# A minibinder against a Lactococcus DUF956 family protein

The surface that the binder covered had two parts. One was a set of strands and loops, where aromatic and aliphatic side chains lay among charged ones. The other was a helix near the target's C-terminus, rich in leucine and phenylalanine. The target was a DUF956 family protein from Lactococcus, possibly just one domain of it, and the binder was a helical miniprotein of 83 residues.

Target sequence: MVESLNTVHDHVVDAVFISGFAKYGQIMVGDRAFEFFKNGNPNDHFAFRWSEIEKIEVEVHGEKVGRFFALILENHQKLRFSSNQTGPLMRVIRDRIGNEKIIKAPTFGRSLTKLFRKRRKS

Starting binder sequence: SIVDEIGGLREILEEIRERALAMVGFVKDPEEKRYWKLLARLIEELFGADVEEAKRVARRIMRAAKKFDPSAYEFARVLLRGL

In silico complex, binder last:
């Protein structure tokens, strides 16, 4: 059995880790870490202590929190996720790491449209 | 050309493709699954330089995107004007 690093389990949500090969599972956040547990294989698990996370970028639609976010680690590695409960999840994480580390970002579609239009001008 | 511009944006387009494919497995609503499959297909058609098929897929995305991914509606519309 893979044990959690957390001794206090603040929130657990269904999520997908978005990489070249997506992993479906659950995020657990608590007193010590952000953790991801893959469905069907408890040994396929990763965790990052709050001290390892530089910031979190959350996609927003105007003022509304979207479904997509990314962890930016202190080593600058970027881990991408989605959840149906990203808003509540970010509020719980804010209480652990501070609001200043949760950064709002535009959506991929909006970002891509903006970059595409810039390239057409040059 | 627009095809050359897509080549220059390959990294961000691949990230969008990865997201779309991940969401197919994550969401339960069949209509939403179809949307994410269409978005992934659009990116694949752009990588393959199949402009006519990319246009057909982009038009289908416009019908669905406002409900599931509103920013993709704007992107698909801009793309259709440039192709």
């Amino acid at each position: 059995m893979v044990e959690s690093l957390n001794t206090v389990h603040d929130h657990v949500v269904d999520a997908v880790f978005i990489s070249g090969f997506a992993k479906y599972g659950q995020i657990m956040v608590g007193d010590r870490a952000f953790e991801f547990f893959k469905n069907g294989n408890p040994n396929d698990h990763f965790a990052f202590r709050w001290s390892e996370i530089e910031k979190i970028e959350v996609e927003v639609h105007g003022e509304k929190v979207g479904r997509f976010f990314a962890l930016i680690l202190e080593n600058h590695q970027k881990l991408r996720f989605s959840s149906n409960q990203t808003g509540p999840l970010m509020r719980v994480i804010r209480d652990r790491i501070g609001n200043e580390k949760i950064i709002k970002a535009p959506t991929f579609g909006r970002s891509l449209t903006k970059l595409f239009r810039k390239r057409r001008k040059s | 050309s627009i095809v050359d511009e897509i080549g220059g944006l390959r990294e961000i387009l691949e990230e969008i493709r990865e997201r779309a494919l991940a969401m197919v497995g994550f969401v339960k609503d069949p209509e939403e699954k179809r949307y994410w499959k269409l978005l992934a297909r659009l990116i694949e058609e752009l990588f393959g330089a199949d402009v006519e098929e990319a246009k057909r897929v982009a038009r289908r995305i416009m019908r669905a995107a406002k409900k599931f991914d509103p920013s993709a509606y704007e992107f698909a519309r801009v793309l259709l004007r440039g192709l």

Every structure and every change in binding that follows was computed, not measured. Each variant carried one edit and was compared with the working design, meaning the best one up to that point.

## Glu32Leu

We began in the binder's second helix with Glu32Leu, which was predicted to impair binding severely. Glu32 had formed a salt bridge with Arg67, in a target loop. With leucine there, the binder could no longer be placed on the target with confidence. Leucine has no charge to offer an arginine, so losing that pairing was a plausible cause. The starting design remained the working design.

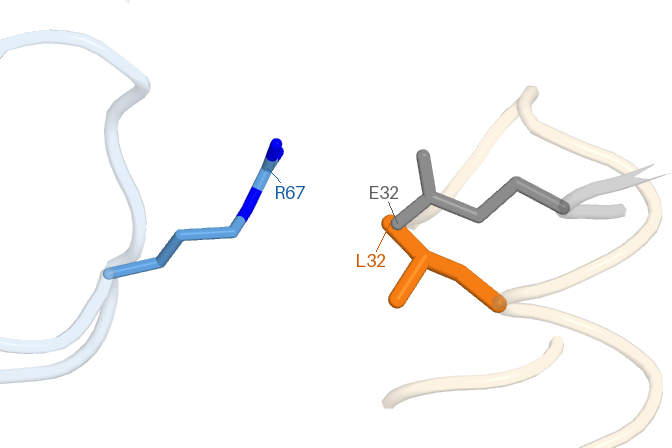
Glu32Leu beside target Arg67, with the old side chain in gray, the new one in orange and the target in blue. Here and below, any dashes link polar atoms that lie close in one sampled model; the text goes by what most predictions agree on, which may be fewer bonds.

## Glu11Pro

With Glu11Pro, in the first helix, computed binding went up. Neither the glutamate nor the proline made steady contact with the target, but contacts appeared elsewhere: binder Ile12 packed on target Ser111, binder Pro70 on target His61, and binder Glu74 on target Gly109.

Proline restricts the backbone and is usually best tolerated near the start of a helix, where this one sat. It may have adjusted how the helix met the target, though that was only an inference. This variant became the working design.

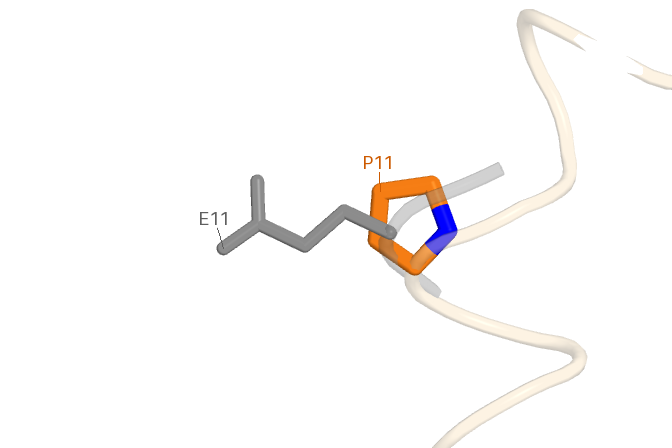
Glu11Pro, with no target residue near enough to be drawn.

## Glu32Ile

Glu32Ile sent computed binding sharply down. The glutamate's salt bridge to target Arg67 was again impossible, and again no reliable model of the complex emerged. Leucine and isoleucine branch differently, but both are uncharged and hydrophobic. Their shared outcome suggested that this position needed a charged, or at least polar, partner for the arginine. Glu32 stayed.

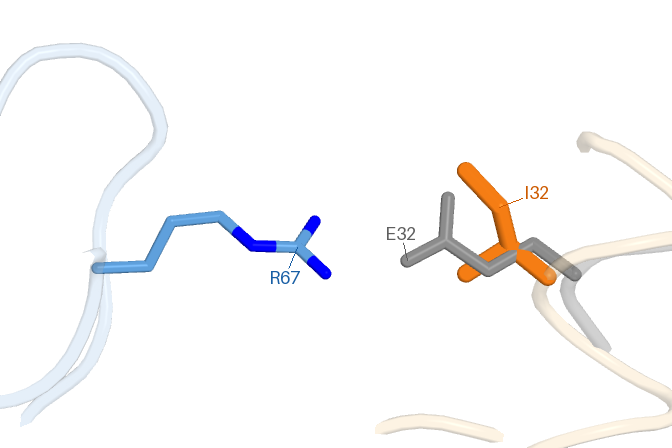
Glu32Ile near target Arg67, with the variant laid onto the earlier design's pose.

## Glu74Asp

Glu74Asp, in the fourth helix, left predicted binding about the same. The glutamate had hydrogen-bonded to target Thr107 and packed on target Gly109. Aspartate keeps the charge but is one methylene shorter, and it only grazed Gly109. The hydrogen bond evidently contributed little on balance, perhaps because water competes well for such bonds. The edit was not kept.

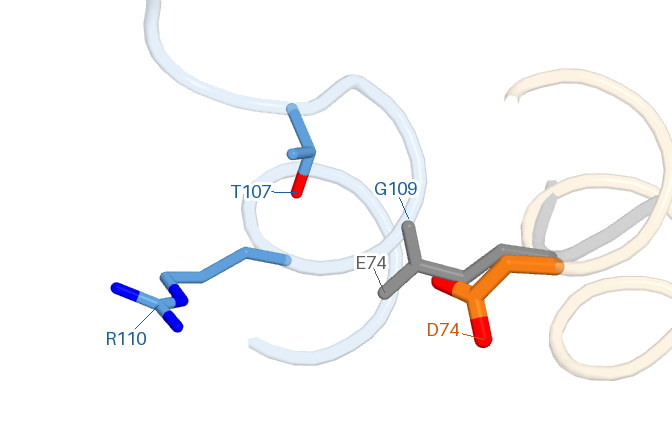
Glu74Asp with target Thr107, Gly109 and Arg110.

## Pro70His

Computed binding hardly moved with Pro70His. Binder Pro70, also in the fourth helix, had rested against His61 in a target loop, and the new histidine did the same. A quite different ring thus preserved the contact without any apparent advantage. The working design kept its proline.

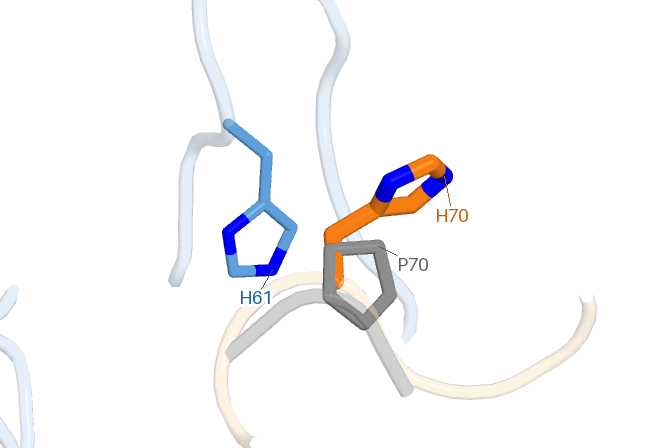
Pro70His next to target His61.

## Phe26Tyr

Phe26Tyr was predicted neither to improve nor to impair binding appreciably. From the first helix, the phenylalanine had packed on target Asp14, Ala15, Val16, Tyr24 and Ser83. Tyrosine retained the packing on Ala15, Val16, Tyr24 and Ser83, extended it to target Asn84, and hydrogen-bonded to the backbone of Asp14 and Asn84.

Why did new hydrogen bonds bring no gain? A hydroxyl must give up water to enter an interface, and its new bonds may only have repaid that cost. Phe26 was retained.

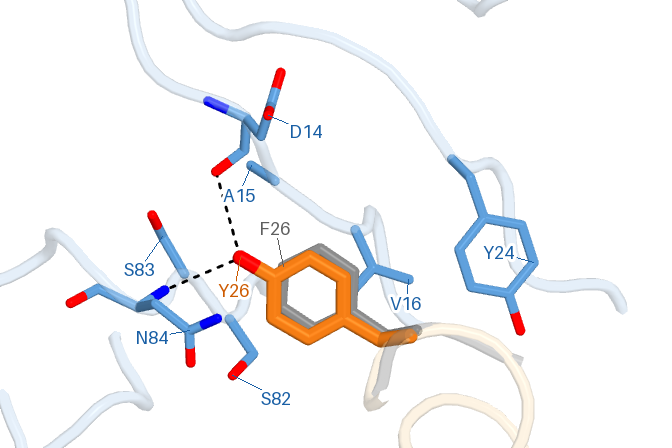
Phe26Tyr among target Asp14, Ala15, Val16, Tyr24, Ser82, Ser83 and Asn84.

## Leu38Arg

Leu38Arg, in the second helix, was predicted to improve binding. Position 38 had no steady contact with the target before or after the edit. The differences lay near the binder's N-terminus, where Ile6 now packed on target Leu115, Phe116 and Arg119. Meanwhile, binder Glu5 lost its packing on Arg119, and binder Leu9 lost its packing on target Leu112 and Leu115.

Isoleucine suits that largely hydrophobic face of the target helix, so the exchange may have been favorable. The contacts did not explain how Arg38 brought it about. The working design now carried both Pro11 and Arg38.

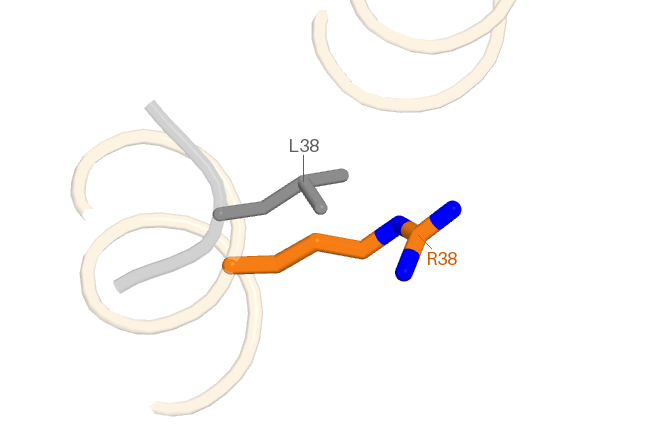
Leu38Arg, with no target residue close enough to show.

## Pro70Ala

Pro70Ala made no real difference to computed binding. Alanine packed on target His61, as proline had. Since even a methyl group could maintain that contact, the position seemed to ask little of its side chain. The edit was set aside.

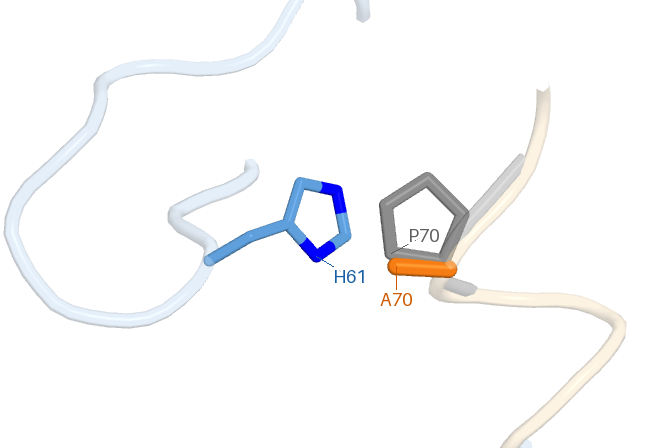
Pro70Ala beside target His61.

## Glu18Val

Predicted binding held steady with Glu18Val, in the first helix. Binder Glu18 had packed on target Ile18 and Ser19 and hydrogen-bonded to the backbone of target Gly20. Valine, short and nonpolar, kept only the packing on Ser19. Farther away, binder Leu83 lost contact with target Phe116. These losses had no evident net cost, but with nothing gained, Glu18 stayed.

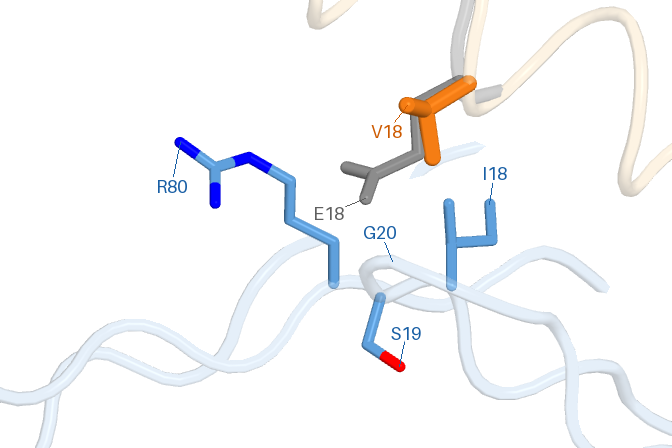
Glu18Val with target Ile18, Ser19, Gly20 and Arg80.

## Glu18Gln

Glu18Gln gave essentially unchanged computed binding. Glutamine has nearly the shape of glutamate without the charge. It preserved the packing on target Ile18 and Ser19, while the hydrogen bond moved from the backbone of target Gly20 to that of Ser19. Taken with the valine result, this suggested that neither the charge nor the hydrogen bond was essential here. The working design stood.

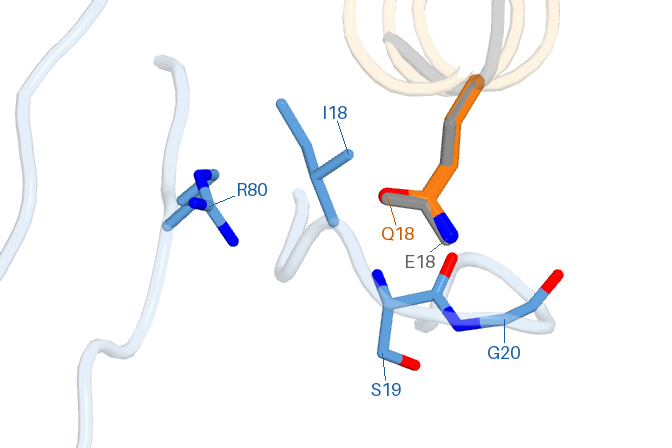
Glu18Gln facing target Ile18, Ser19, Gly20 and Arg80.

## Ser71His

After Ser71His, in the fourth helix, predicted binding stayed roughly level. Serine had hydrogen-bonded to target Glu59. The larger histidine instead packed on target Glu59, His61 and Thr107 and hydrogen-bonded to the backbone of target Val60. Elsewhere, binder Glu18 gained packing on target Gly20, and binder Glu74 lost its packing on Thr107. The gains and losses may have canceled, and the edit was not adopted.

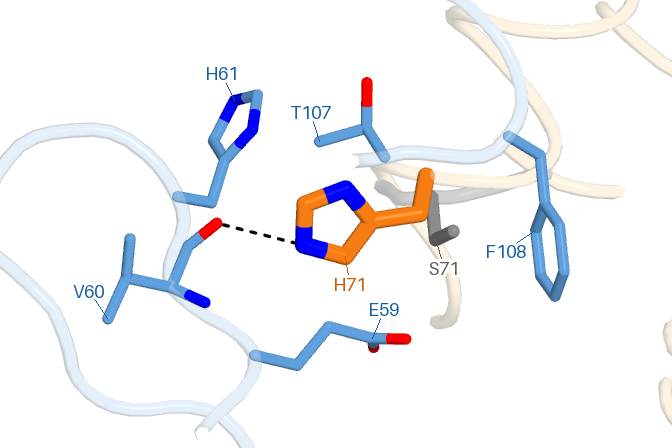
Ser71His among target Glu59, Val60, His61, Thr107 and Phe108.

## Gly7Val

Gly7Val had no notable effect on computed binding. Position 7, in the loop before the first helix, only brushed target Leu115 as either glycine or valine. A hydrophobic side chain could in principle suit that leucine, but this one apparently did not reach far enough to pack. Gly7 was kept.

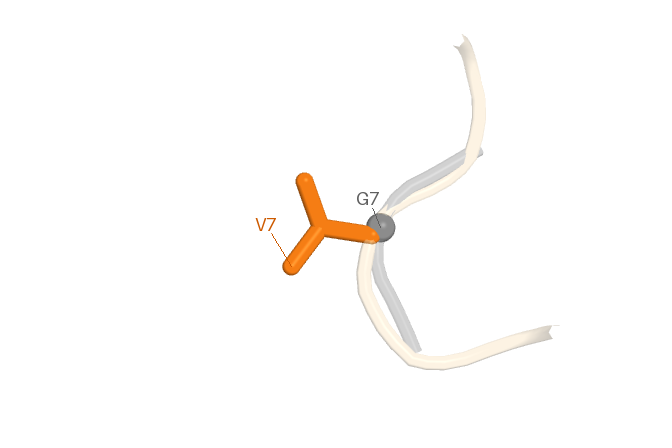
Gly7Val, with no target residue within drawing range.

## Gly48Arg

With Gly48Arg, in the second helix, computed binding went neither clearly up nor down. Neither residue touched the target steadily, although binder Leu83 lost its packing on target Phe116. An arginine away from the interface was therefore no general recipe for improvement. The working design was unchanged.

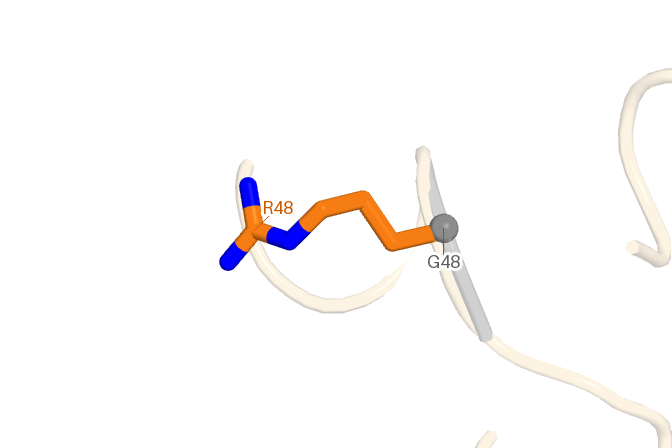
Gly48Arg, with no target residue near enough to appear.

## Leu21Tyr

Leu21Tyr, in the first helix, was predicted to leave binding much as it was. Leucine had only skimmed target Tyr24, and the new aromatic ring did no more. Nearby, binder Glu18 gained packing on target Gly20, while binder Arg19 lost its packing on target Ile18. The extra bulk seemed to find nothing to pack against, and Leu21 remained.

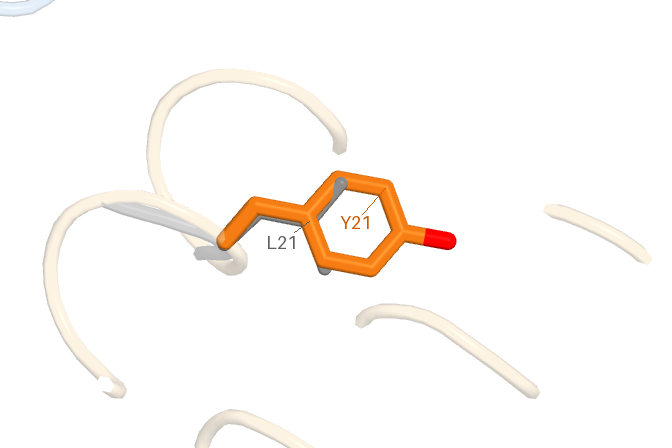
Leu21Tyr, with no target residue close enough to be drawn.

## Leu9Phe

Computed binding was little altered by Leu9Phe. In the working design, this first-helix leucine made only glancing contact with target Leu112 and Leu115. Phenylalanine reached far enough to pack on Leu112. The chemistry matched, but binder Phe75, Val78 and Leu79 already packed on that residue, so there may have been little left to bury. The edit was not carried forward.

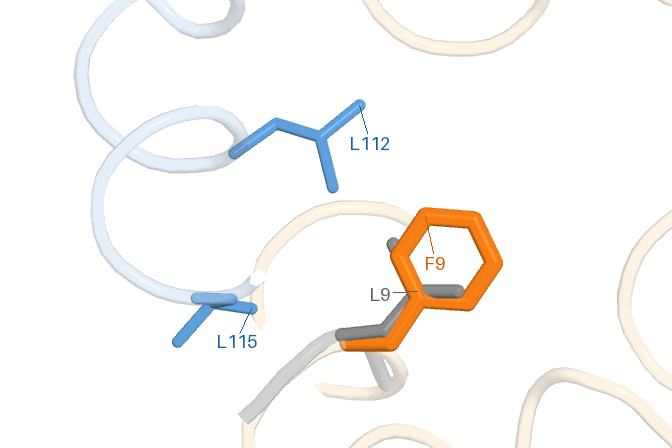
Leu9Phe beside target Leu112 and Leu115.

## Pro70His with Arg38 in place

Pro70His, now made in the design carrying Arg38, left predicted binding about where it was. Histidine once more took over the proline's packing on target His61. Proline, alanine and histidine had all served similarly here, and Pro70 stayed.

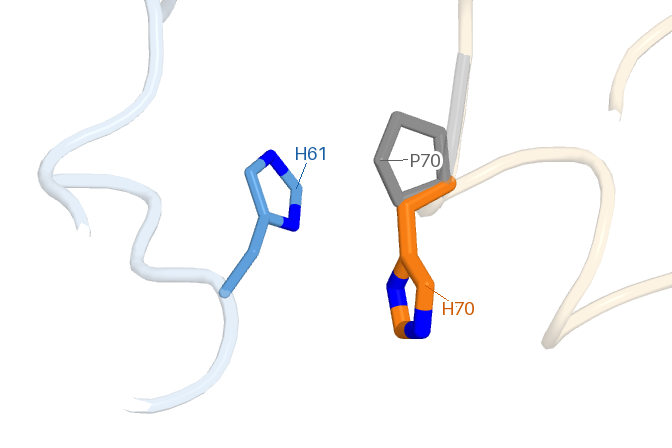
Pro70His against target His61.

## What this target wants from a binder

The best design overall combined Glu11Pro and Leu38Arg, and its computed binding was far above that of the starting design, with a confidently modelled interface.

Final binder sequence: SIVDEIGGLRPILEEIRERALAMVGFVKDPEEKRYWKRLARLIEELFGADVEEAKRVARRIMRAAKKFDPSAYEFARVLLRGL

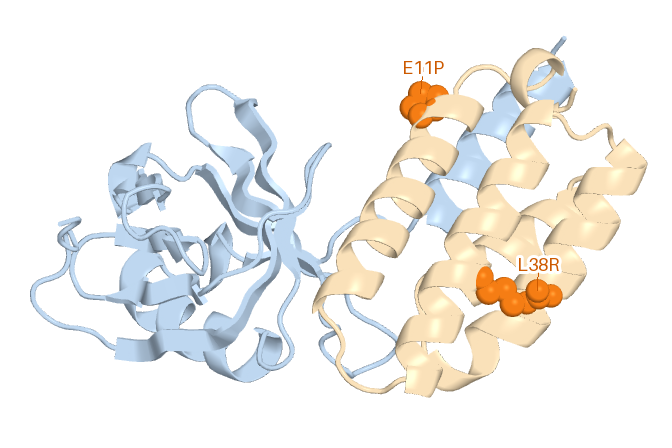
The whole final complex, with the target in pale blue, the binder in pale orange and the side chains that differ from the start as orange spheres.

The predictions favored, most clearly, keeping glutamate at binder position 32 opposite target Arg67, and avoiding aliphatic replacements there. The final model also paired binder Glu15 with target Arg80 and binder Arg19 with target Glu59, though those salt bridges were never tested.

The modelled packing called for hydrophobic side chains on both parts of the surface. Binder Ile6, Ile12, Ile16, Phe75, Val78, Leu79 and Leu83 covered the target helix, around Phe108, Leu112, Leu115 and Phe116. On the strands and loops, binder Ala22 met target Ile18, and binder Met23 and Trp36 met target Phe68. None of these was edited. At binder position 26, either aromatic ring tried fitted against target Val16 and Tyr24.

Binder positions 18, 70, 71 and 74 tolerated the replacements tried, and extra bulk at 7, 9 or 21 brought no predicted gain. What the predictions did reward was proline at 11 and arginine at 38, both without steady target contact. They favored a binder that kept its acidic partner for Arg67 and its hydrophobic cover, with its fit apparently tuned from outside the interface.